# Swapping residues in a nanobody against bacterial carbonic anhydrase

The target is a bacterial carbonic anhydrase: MAKGKFGTSINCMDGRVQLPMIDWMKENFGVDYVDMVTEPGPDKIVSSCSPGRLRGIQEKVKISVDKHGSKHVVIAGHDDCAGHPVSREKHIEDIKAAMQVIKGWGLPVSIYGVWINSAWQVELIDTIEAA

The starting nanobody, numbered sequentially along its chain: EVQLVESGGGLVQPGGSLRLSCAASGFTFSYYAMSWVRQAPGKGLEWIGRINIIGETKYNPSLKSLVTISRDNSKNTLYLQMNSLRAEDTATYYCARGEIGGYYAFDIWGQGTTVTVSS

The two are predicted to dock like this:
Amino acid sequence: MAKGKFGTSINCMDGRVQLPMIDWMKENFGVDYVDMVTEPGPDKIVSSCSPGRLRGIQEKVKISVDKHGSKHVVIAGHDDCAGHPVSREKHIEDIKAAMQVIKGWGLPVSIYGVWINSAWQVELIDTIEAA
Amino acid sequence: EVQLVESGGGLVQPGGSLRLSCAASGFTFSYYAMSWVRQAPGKGLEWIGRINIIGETKYNPSLKSLVTISRDNSKNTLYLQMNSLRAEDTATYYCARGEIGGYYAFDIWGQGTTVTVSS
């Protein structure tokens, strides 16, 4: 049984975003630890519903929720993302679509879509509260 | 356009209580952690506490028993309840967006409201 409060982040493997995401989640959700579920450009991967890669992400998120008690799941896109080299506007579209896919997993969590900007600051874009 | 406006300051007797308000506009208030900070005359800034986006509070340990921070996201308003006030609590009280020591500390400030504790 893991001690402490956990949150879950689905963000890019890009090293520039790890500490900003961890710090933002600790500040805003009062969690002690963040389970980092990384892929290159995960806003694209989740929003596109590609079965193989999506399932891997989903399995890790479910472990974070079921085993660590995470109540907060973040899906992030970021500036200058090699895995998803598109505009901020397209990233925002994909983040919101990914939030709907995650909602469909039926987990007892609140879902947050965020953009990590060129100054490596986390901007909250949208929320879906737990049912 | 982005604004924080404090109100509710004034003269209060020692032992009294006071509730300050901070009205937010021009941004999505519910998306941000919010802090209260004060500055006594001739002194530096002193962080009072913060409330995060899920409503959890954290306080300066020296003030923890004297203050309560709350928020009403439907009214875009942050509150500071102060009890058992003393002369040393005389200060200008500011609300600020963010958390002390946090990644995004204090990018937006209010103009302040003055509290005077005096007989």

All structures and outcomes here are computed rather than measured, so real binding may differ.

## Step 1: Y31F

The binder's Tyr31, in CDR1, rests against target Leu124 and Ile125. What does Y31F do to predicted binding?

Result: Nothing notable; predicted binding holds steady, and the starting design remains the current lead. Phenylalanine keeps both contacts and also reaches target Asp126 and Thr127, so the hydroxyl seems dispensable.

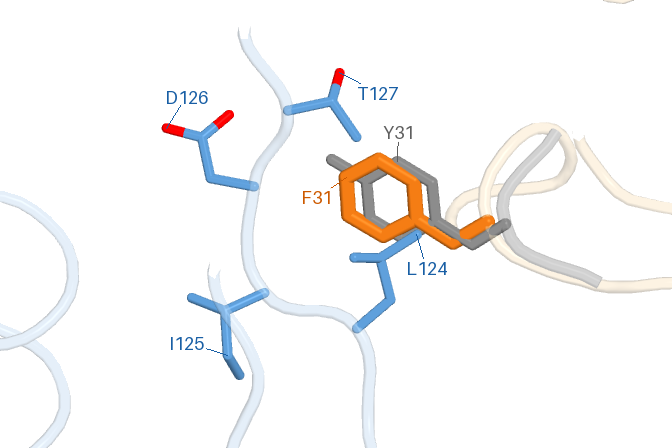
Y31F, with the old side chain gray, the new one orange, and target Leu124 to Thr127 blue. Dashes in these pictures mark polar contacts in a single prediction; the text counts only contacts that most of the models share.

## Step 2: Y31W and N52T

This step enlarges the binder's ring beside target Leu124 and Ile125 and replaces CDR2's Asn52, which touches target Asn28. After Y31W and N52T, is the binder predicted to attach better?

Result: No, it is predicted to attach far less well, and both swaps are dropped. No reliable bound arrangement emerges, and either swap could be responsible.

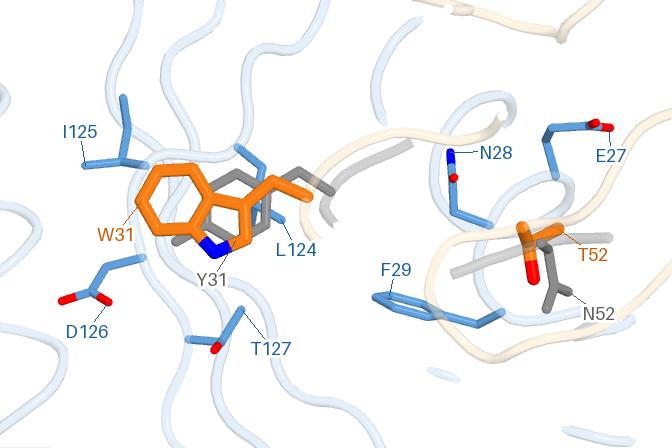
Y31W and N52T, with target Glu27 to Phe29 and Leu124 to Thr127.

## Step 3: A33I and Y104D

Ala33 in CDR1 only grazes target Asn28. Tyr104 in CDR3 lies against target Trp24, Gln121 and Val122, hydrogen bonding to the Val122 backbone. Do A33I and Y104D affect modelled binding?

Result: They don't appear to, and neither is kept. Binder Ile33 meets target Glu27 and Asn28, while binder Asp104 makes no lasting contact. A gain may offset a loss, or both may matter little.

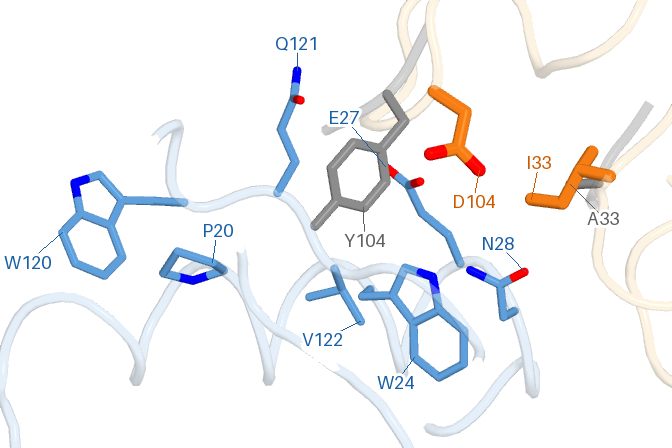
A33I and Y104D, with target Trp24, Glu27, Asn28, Gln121 and Val122.

## Step 4: E56D and Y104W

Glu56 in CDR2 forms a salt bridge with target Lys5, and binder Tyr104 contacts target Trp24, Gln121 and Val122. Would the prediction prefer the E56D and Y104W variant over the current lead?

Result: No, the current lead is predicted to bind far better and stays. The variant cannot be placed with confidence. The shorter acid might miss the lysine, or the larger ring might not fit.

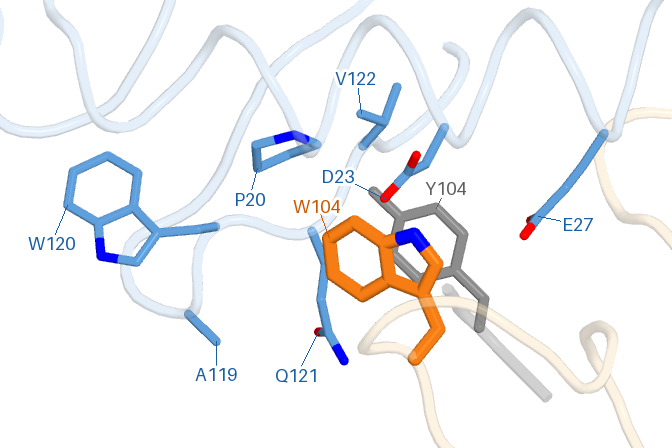
Y104W, with target Pro20, Asp23, Glu27 and Ala119 to Val122.

## Step 5: Y31L

Leucine offers a hydrophobic but nonaromatic replacement for binder Tyr31, which lies on target Leu124 and Ile125. Would Y31L hurt the binder's predicted grip?

Result: Yes, it is expected to weaken binding greatly, and tyrosine stays. No dependable complex is found. Since phenylalanine is tolerated, this target strand seems to favor a flat ring over a branched chain.

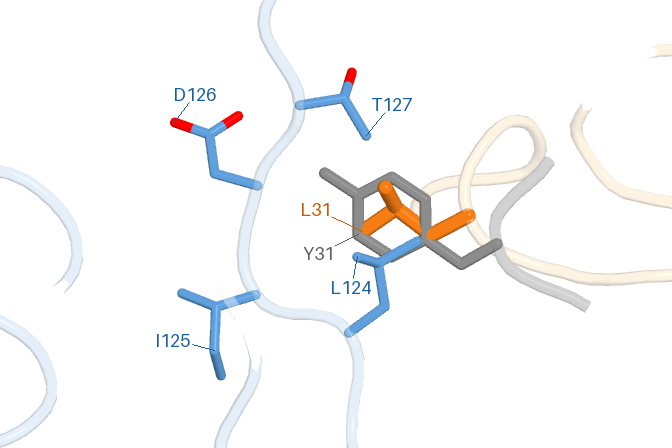
Y31L, with target Leu124 to Thr127.

## Step 6: A33I and I54V

Binder Ala33 scarcely reaches target Asn28, while Ile54 in CDR2 touches target Phe29 and His72. What do A33I and I54V do to predicted binding?

Result: They strengthen predicted binding, and both enter the current lead. Binder Ile33 presses against target Glu27 and Asn28, and binder Val54 retains only target Phe29.

Target Glu27 also gains a salt bridge with binder Arg50 and is no longer close to the like charge of binder Glu99. Meanwhile, binder Ile53 and Tyr103 lose touch with target Trp24 and Pro20, respectively. Better packing and charge pairing along the target helix may explain the gain, though neither swap can be credited alone.

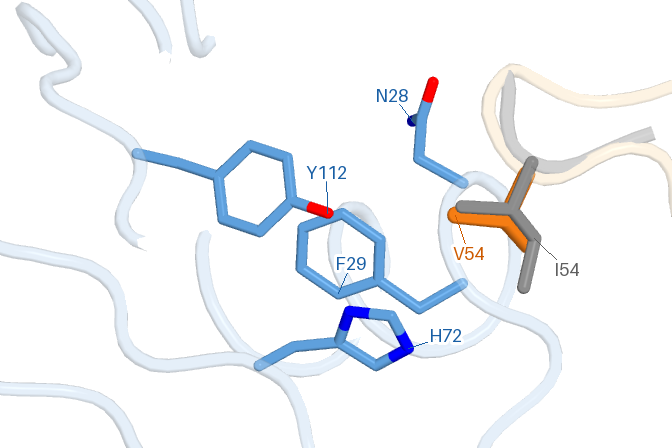
I54V, with target Asn28, Phe29, His72 and Tyr112.

## Step 7: Y31H and G55S

Binder Tyr31 still touches target Leu124 and Ile125, whereas Gly55 in CDR2 has no regular partner. After Y31H and G55S, is the binder predicted to attach better?

Result: No, modelled attachment is about as before, and neither swap is kept. Histidine touches only target Leu124, and serine finds no stable contact. A smaller aromatic ring apparently suffices.

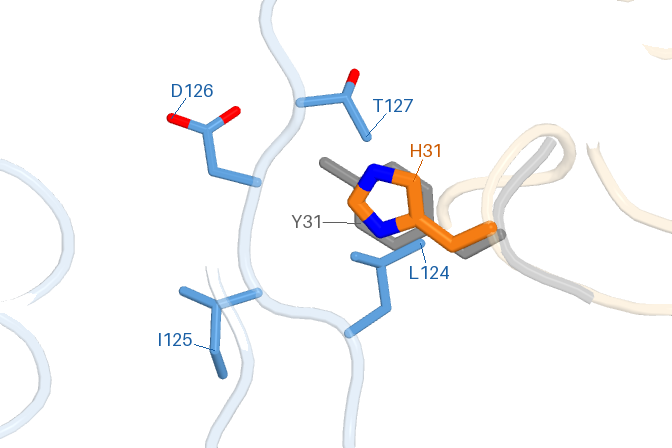
Y31H, with target Leu124 to Thr127.

## Step 8: Y31H and E56Q

Binder Tyr31 sits on target Leu124 and Ile125, and binder Glu56 pairs with target Lys5. Do Y31H and E56Q affect modelled binding?

Result: They seem to: predicted binding weakens, so the current lead stands. Histidine touches target Leu124 and hydrogen bonds to its backbone, but neutral glutamine only brushes target Lys5, Phe29 and Gly30.

Target Glu27 loses its bridge to binder Arg50 and again lies near binder Glu99, although binder Tyr103 gains hydrogen bonds with target Glu27 and Trp120. Because histidine is tolerated in step 7, the lost charge is the likelier cause.

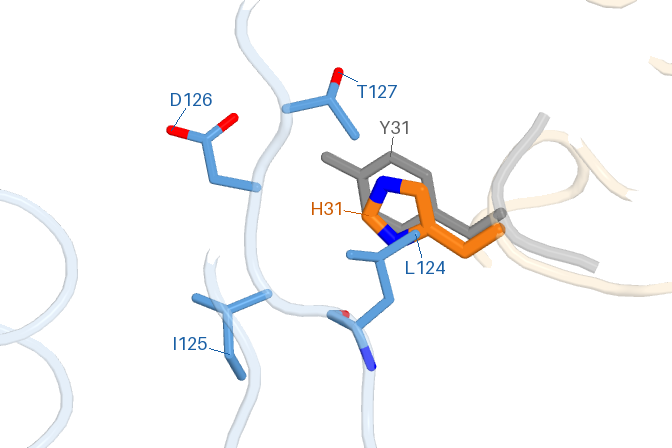
Y31H, with target Leu124 to Thr127.

## Step 9: I53F

Ile53 in CDR2 nestles against target Asn28 and Phe29. Would the prediction prefer the I53F variant over the current lead?

Result: No, the current lead is predicted to bind far better, and isoleucine stays. The variant has no trustworthy placement. A rigid phenyl ring may be too bulky for this spot on the target helix.

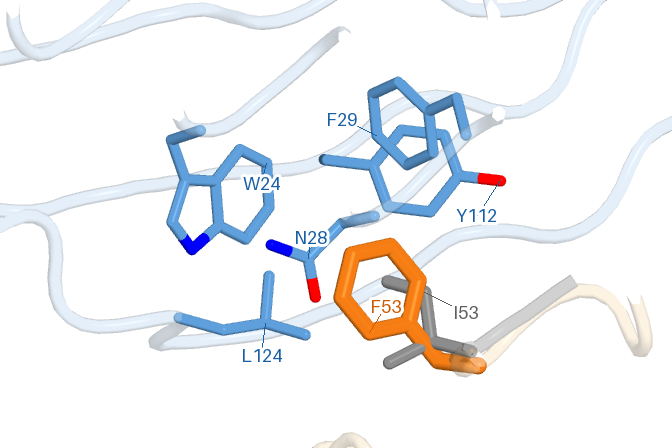
I53F laid onto the earlier design's pose, with target Trp24, Asn28, Phe29, Tyr112 and Leu124.

## Step 10: N52Y and I53Q

Binder Asn52 hydrogen bonds to the backbone of target Glu27 and touches target Asn28. Its neighbor Ile53 contacts target Asn28 and Phe29. Would N52Y and I53Q hurt the predicted grip?

Result: Yes, computed binding weakens sharply, and both are discarded. With no credible complex to inspect, crowding by tyrosine and a polar glutamine spoiling a hydrophobic contact are both possible causes.

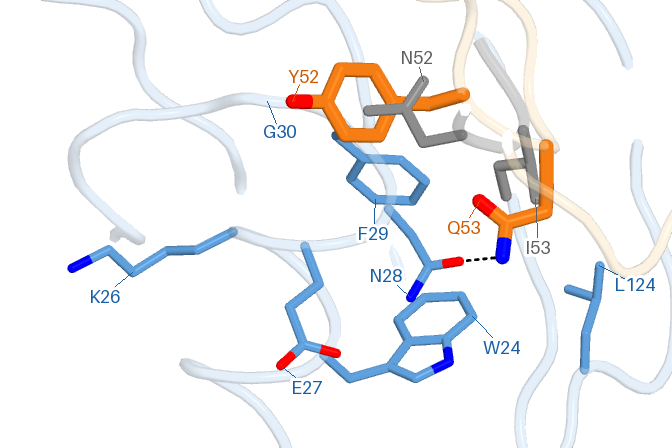
N52Y and I53Q, with target Trp24, Lys26 to Gly30 and Leu124.

## Step 11: R50K and N52L

In CDR2, Arg50 forms a salt bridge with target Glu27, while Asn52 bonds to that residue's backbone and touches target Asn28. What do R50K and N52L do to predicted binding?

Result: They weaken predicted binding severely, and neither is kept. The binder's position becomes uncertain. Leucine's side chain cannot hydrogen bond and lysine has less reach than arginine, so either might loosen the hold on the helix.

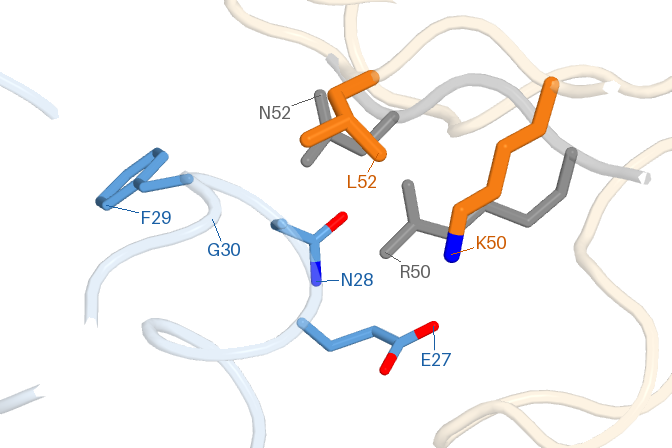
R50K and N52L, with target Glu27 to Gly30.

## Step 12: Y31R and G101L

Binder Tyr31 lies against target Leu124 and Ile125, and Gly101 in CDR3 just skims target Gln121. After Y31R and G101L, is the binder predicted to attach better?

Result: No, it is predicted to attach far less well, and the current lead stays. No clear binding mode emerges. Losing the ring may matter, as may replacing a flexible glycine with a bulky residue.

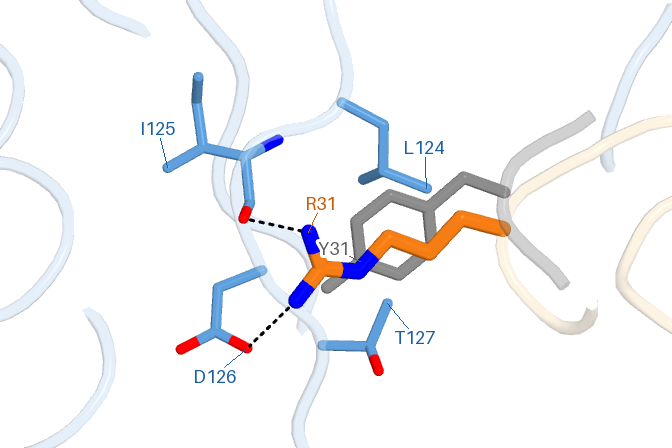
Y31R, with target Leu124 to Thr127.

## Step 13: G102N

Gly102 in CDR3 makes no consistent contact with the target. Does G102N affect modelled binding?

Result: It seems to: predicted binding improves, and G102N joins the current lead. Asparagine has no consistent contact either, but binder Tyr103 gains contacts with target Asp23 and Trp24, and binder Ile53 regains target Trp24. The effect is probably indirect: asparagine is less flexible than glycine and may favor a loop shape that sets the neighboring tyrosine against the helix.

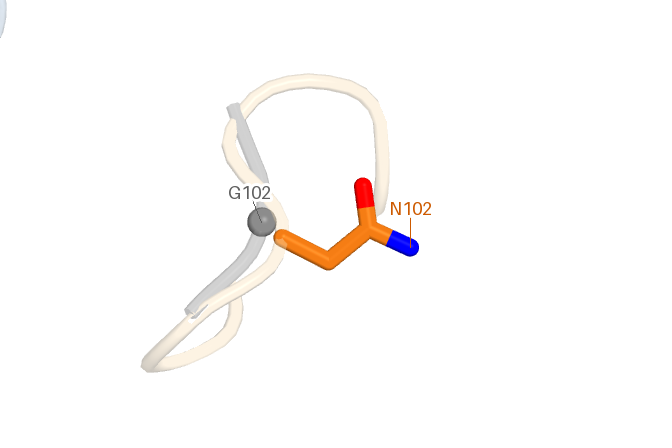
G102N, with no target residue near enough to draw.

## Step 14: Y31H and F106Y

Binder Tyr31 touches target Leu124 and Ile125 and now hydrogen bonds to the latter's backbone. Phe106 in CDR3 has no stable target contact. Would the prediction prefer the Y31H and F106Y variant?

Result: No; neither design is predicted to bind better, so the current lead stays. Histidine keeps only target Leu124, and binder Tyr106 gains no partner. The lost hydrogen bond seems to contribute little.

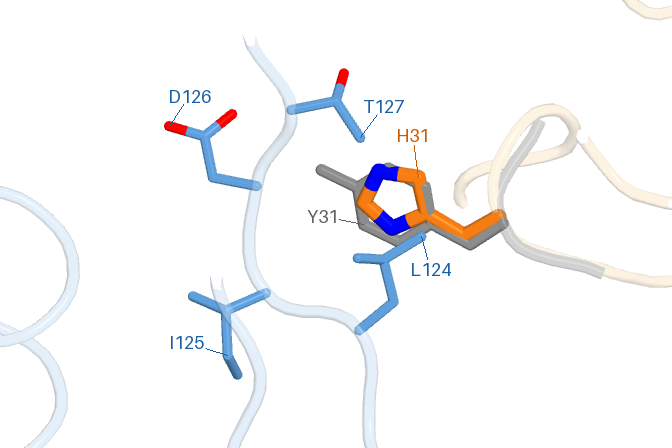
Y31H, with target Leu124 to Thr127.

## Step 15: Y31E and R50K

Binder Tyr31 leans on target Leu124 and Ile125, while binder Arg50 now only grazes target Glu27. Would Y31E and R50K hurt the predicted grip?

Result: Yes, binding is expected to weaken greatly, and both are dropped. The variant cannot be reliably positioned. An acid probably suits this hydrophobic patch poorly, but R50K also appears in step 11 and may contribute.

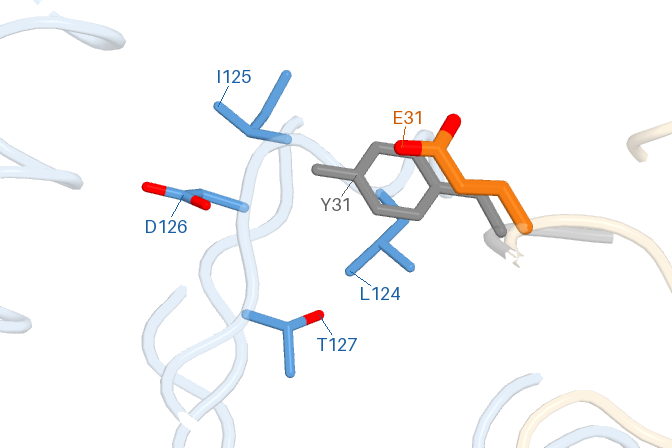
Y31E, with target Leu124 to Thr127.

## Step 16: Y31F and N52M

Binder Tyr31 contacts target Leu124 and Ile125, and binder Asn52 now hydrogen bonds to the backbones of target Glu27 and Asn28. What do Y31F and N52M do to predicted binding?

Result: They weaken predicted binding sharply, and neither is kept. No convincing complex emerges. Y31F alone is harmless in the starting design, so suspicion falls on methionine, which cannot reproduce the amide's hydrogen bonds.

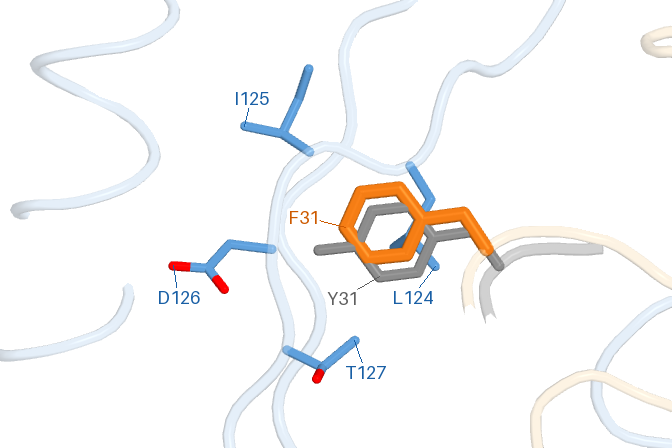
Y31F, with target Leu124 to Thr127.

## The design with A33I, I54V and G102N

The best design overall carries these three swaps: EVQLVESGGGLVQPGGSLRLSCAASGFTFSYYIMSWVRQAPGKGLEWIGRINIVGETKYNPSLKSLVTISRDNSKNTLYLQMNSLRAEDTATYYCARGEIGNYYAFDIWGQGTTVTVSS

It is predicted to bind far better than the starting nanobody, with moderate confidence in the modelled interface.

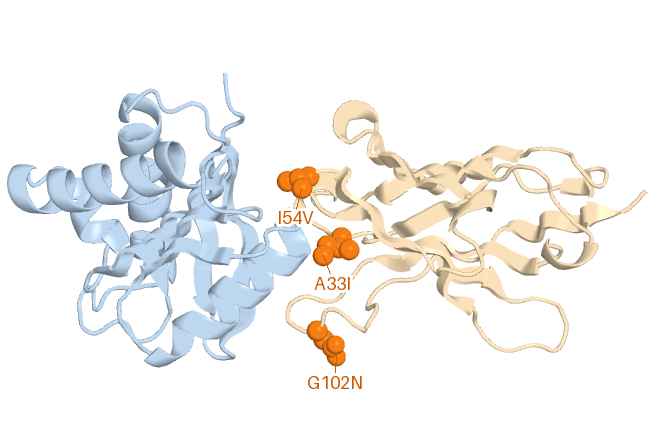
The whole final complex, with the target pale blue, the binder pale orange, and the A33I, I54V and G102N side chains as orange spheres.

## What this target wants from a binder

The predictions favor a binder that covers the target helix from Asp23 to Phe29. Binder Ile33, Ile53 and Val54 supply aliphatic packing, Asn52 offers a small amide to the target backbone, and Tyr103 adds a ring, apparently helped by Asn102. On the target strands, binder Ile100 meets target Gln121, and binder position 31 favors a modest aromatic ring against target Leu124: tyrosine, phenylalanine or histidine.

The predictions also lean toward keeping binder Arg50 and Glu56, although neither is changed alone or counts among the final design's main contacts.

The clearest swaps to avoid are Y31L and I53F, each predicted to be very damaging by itself. Replacing binder Asn52, or putting a charged residue or tryptophan at position 31, also fares badly in the predictions, though that evidence comes only from paired swaps.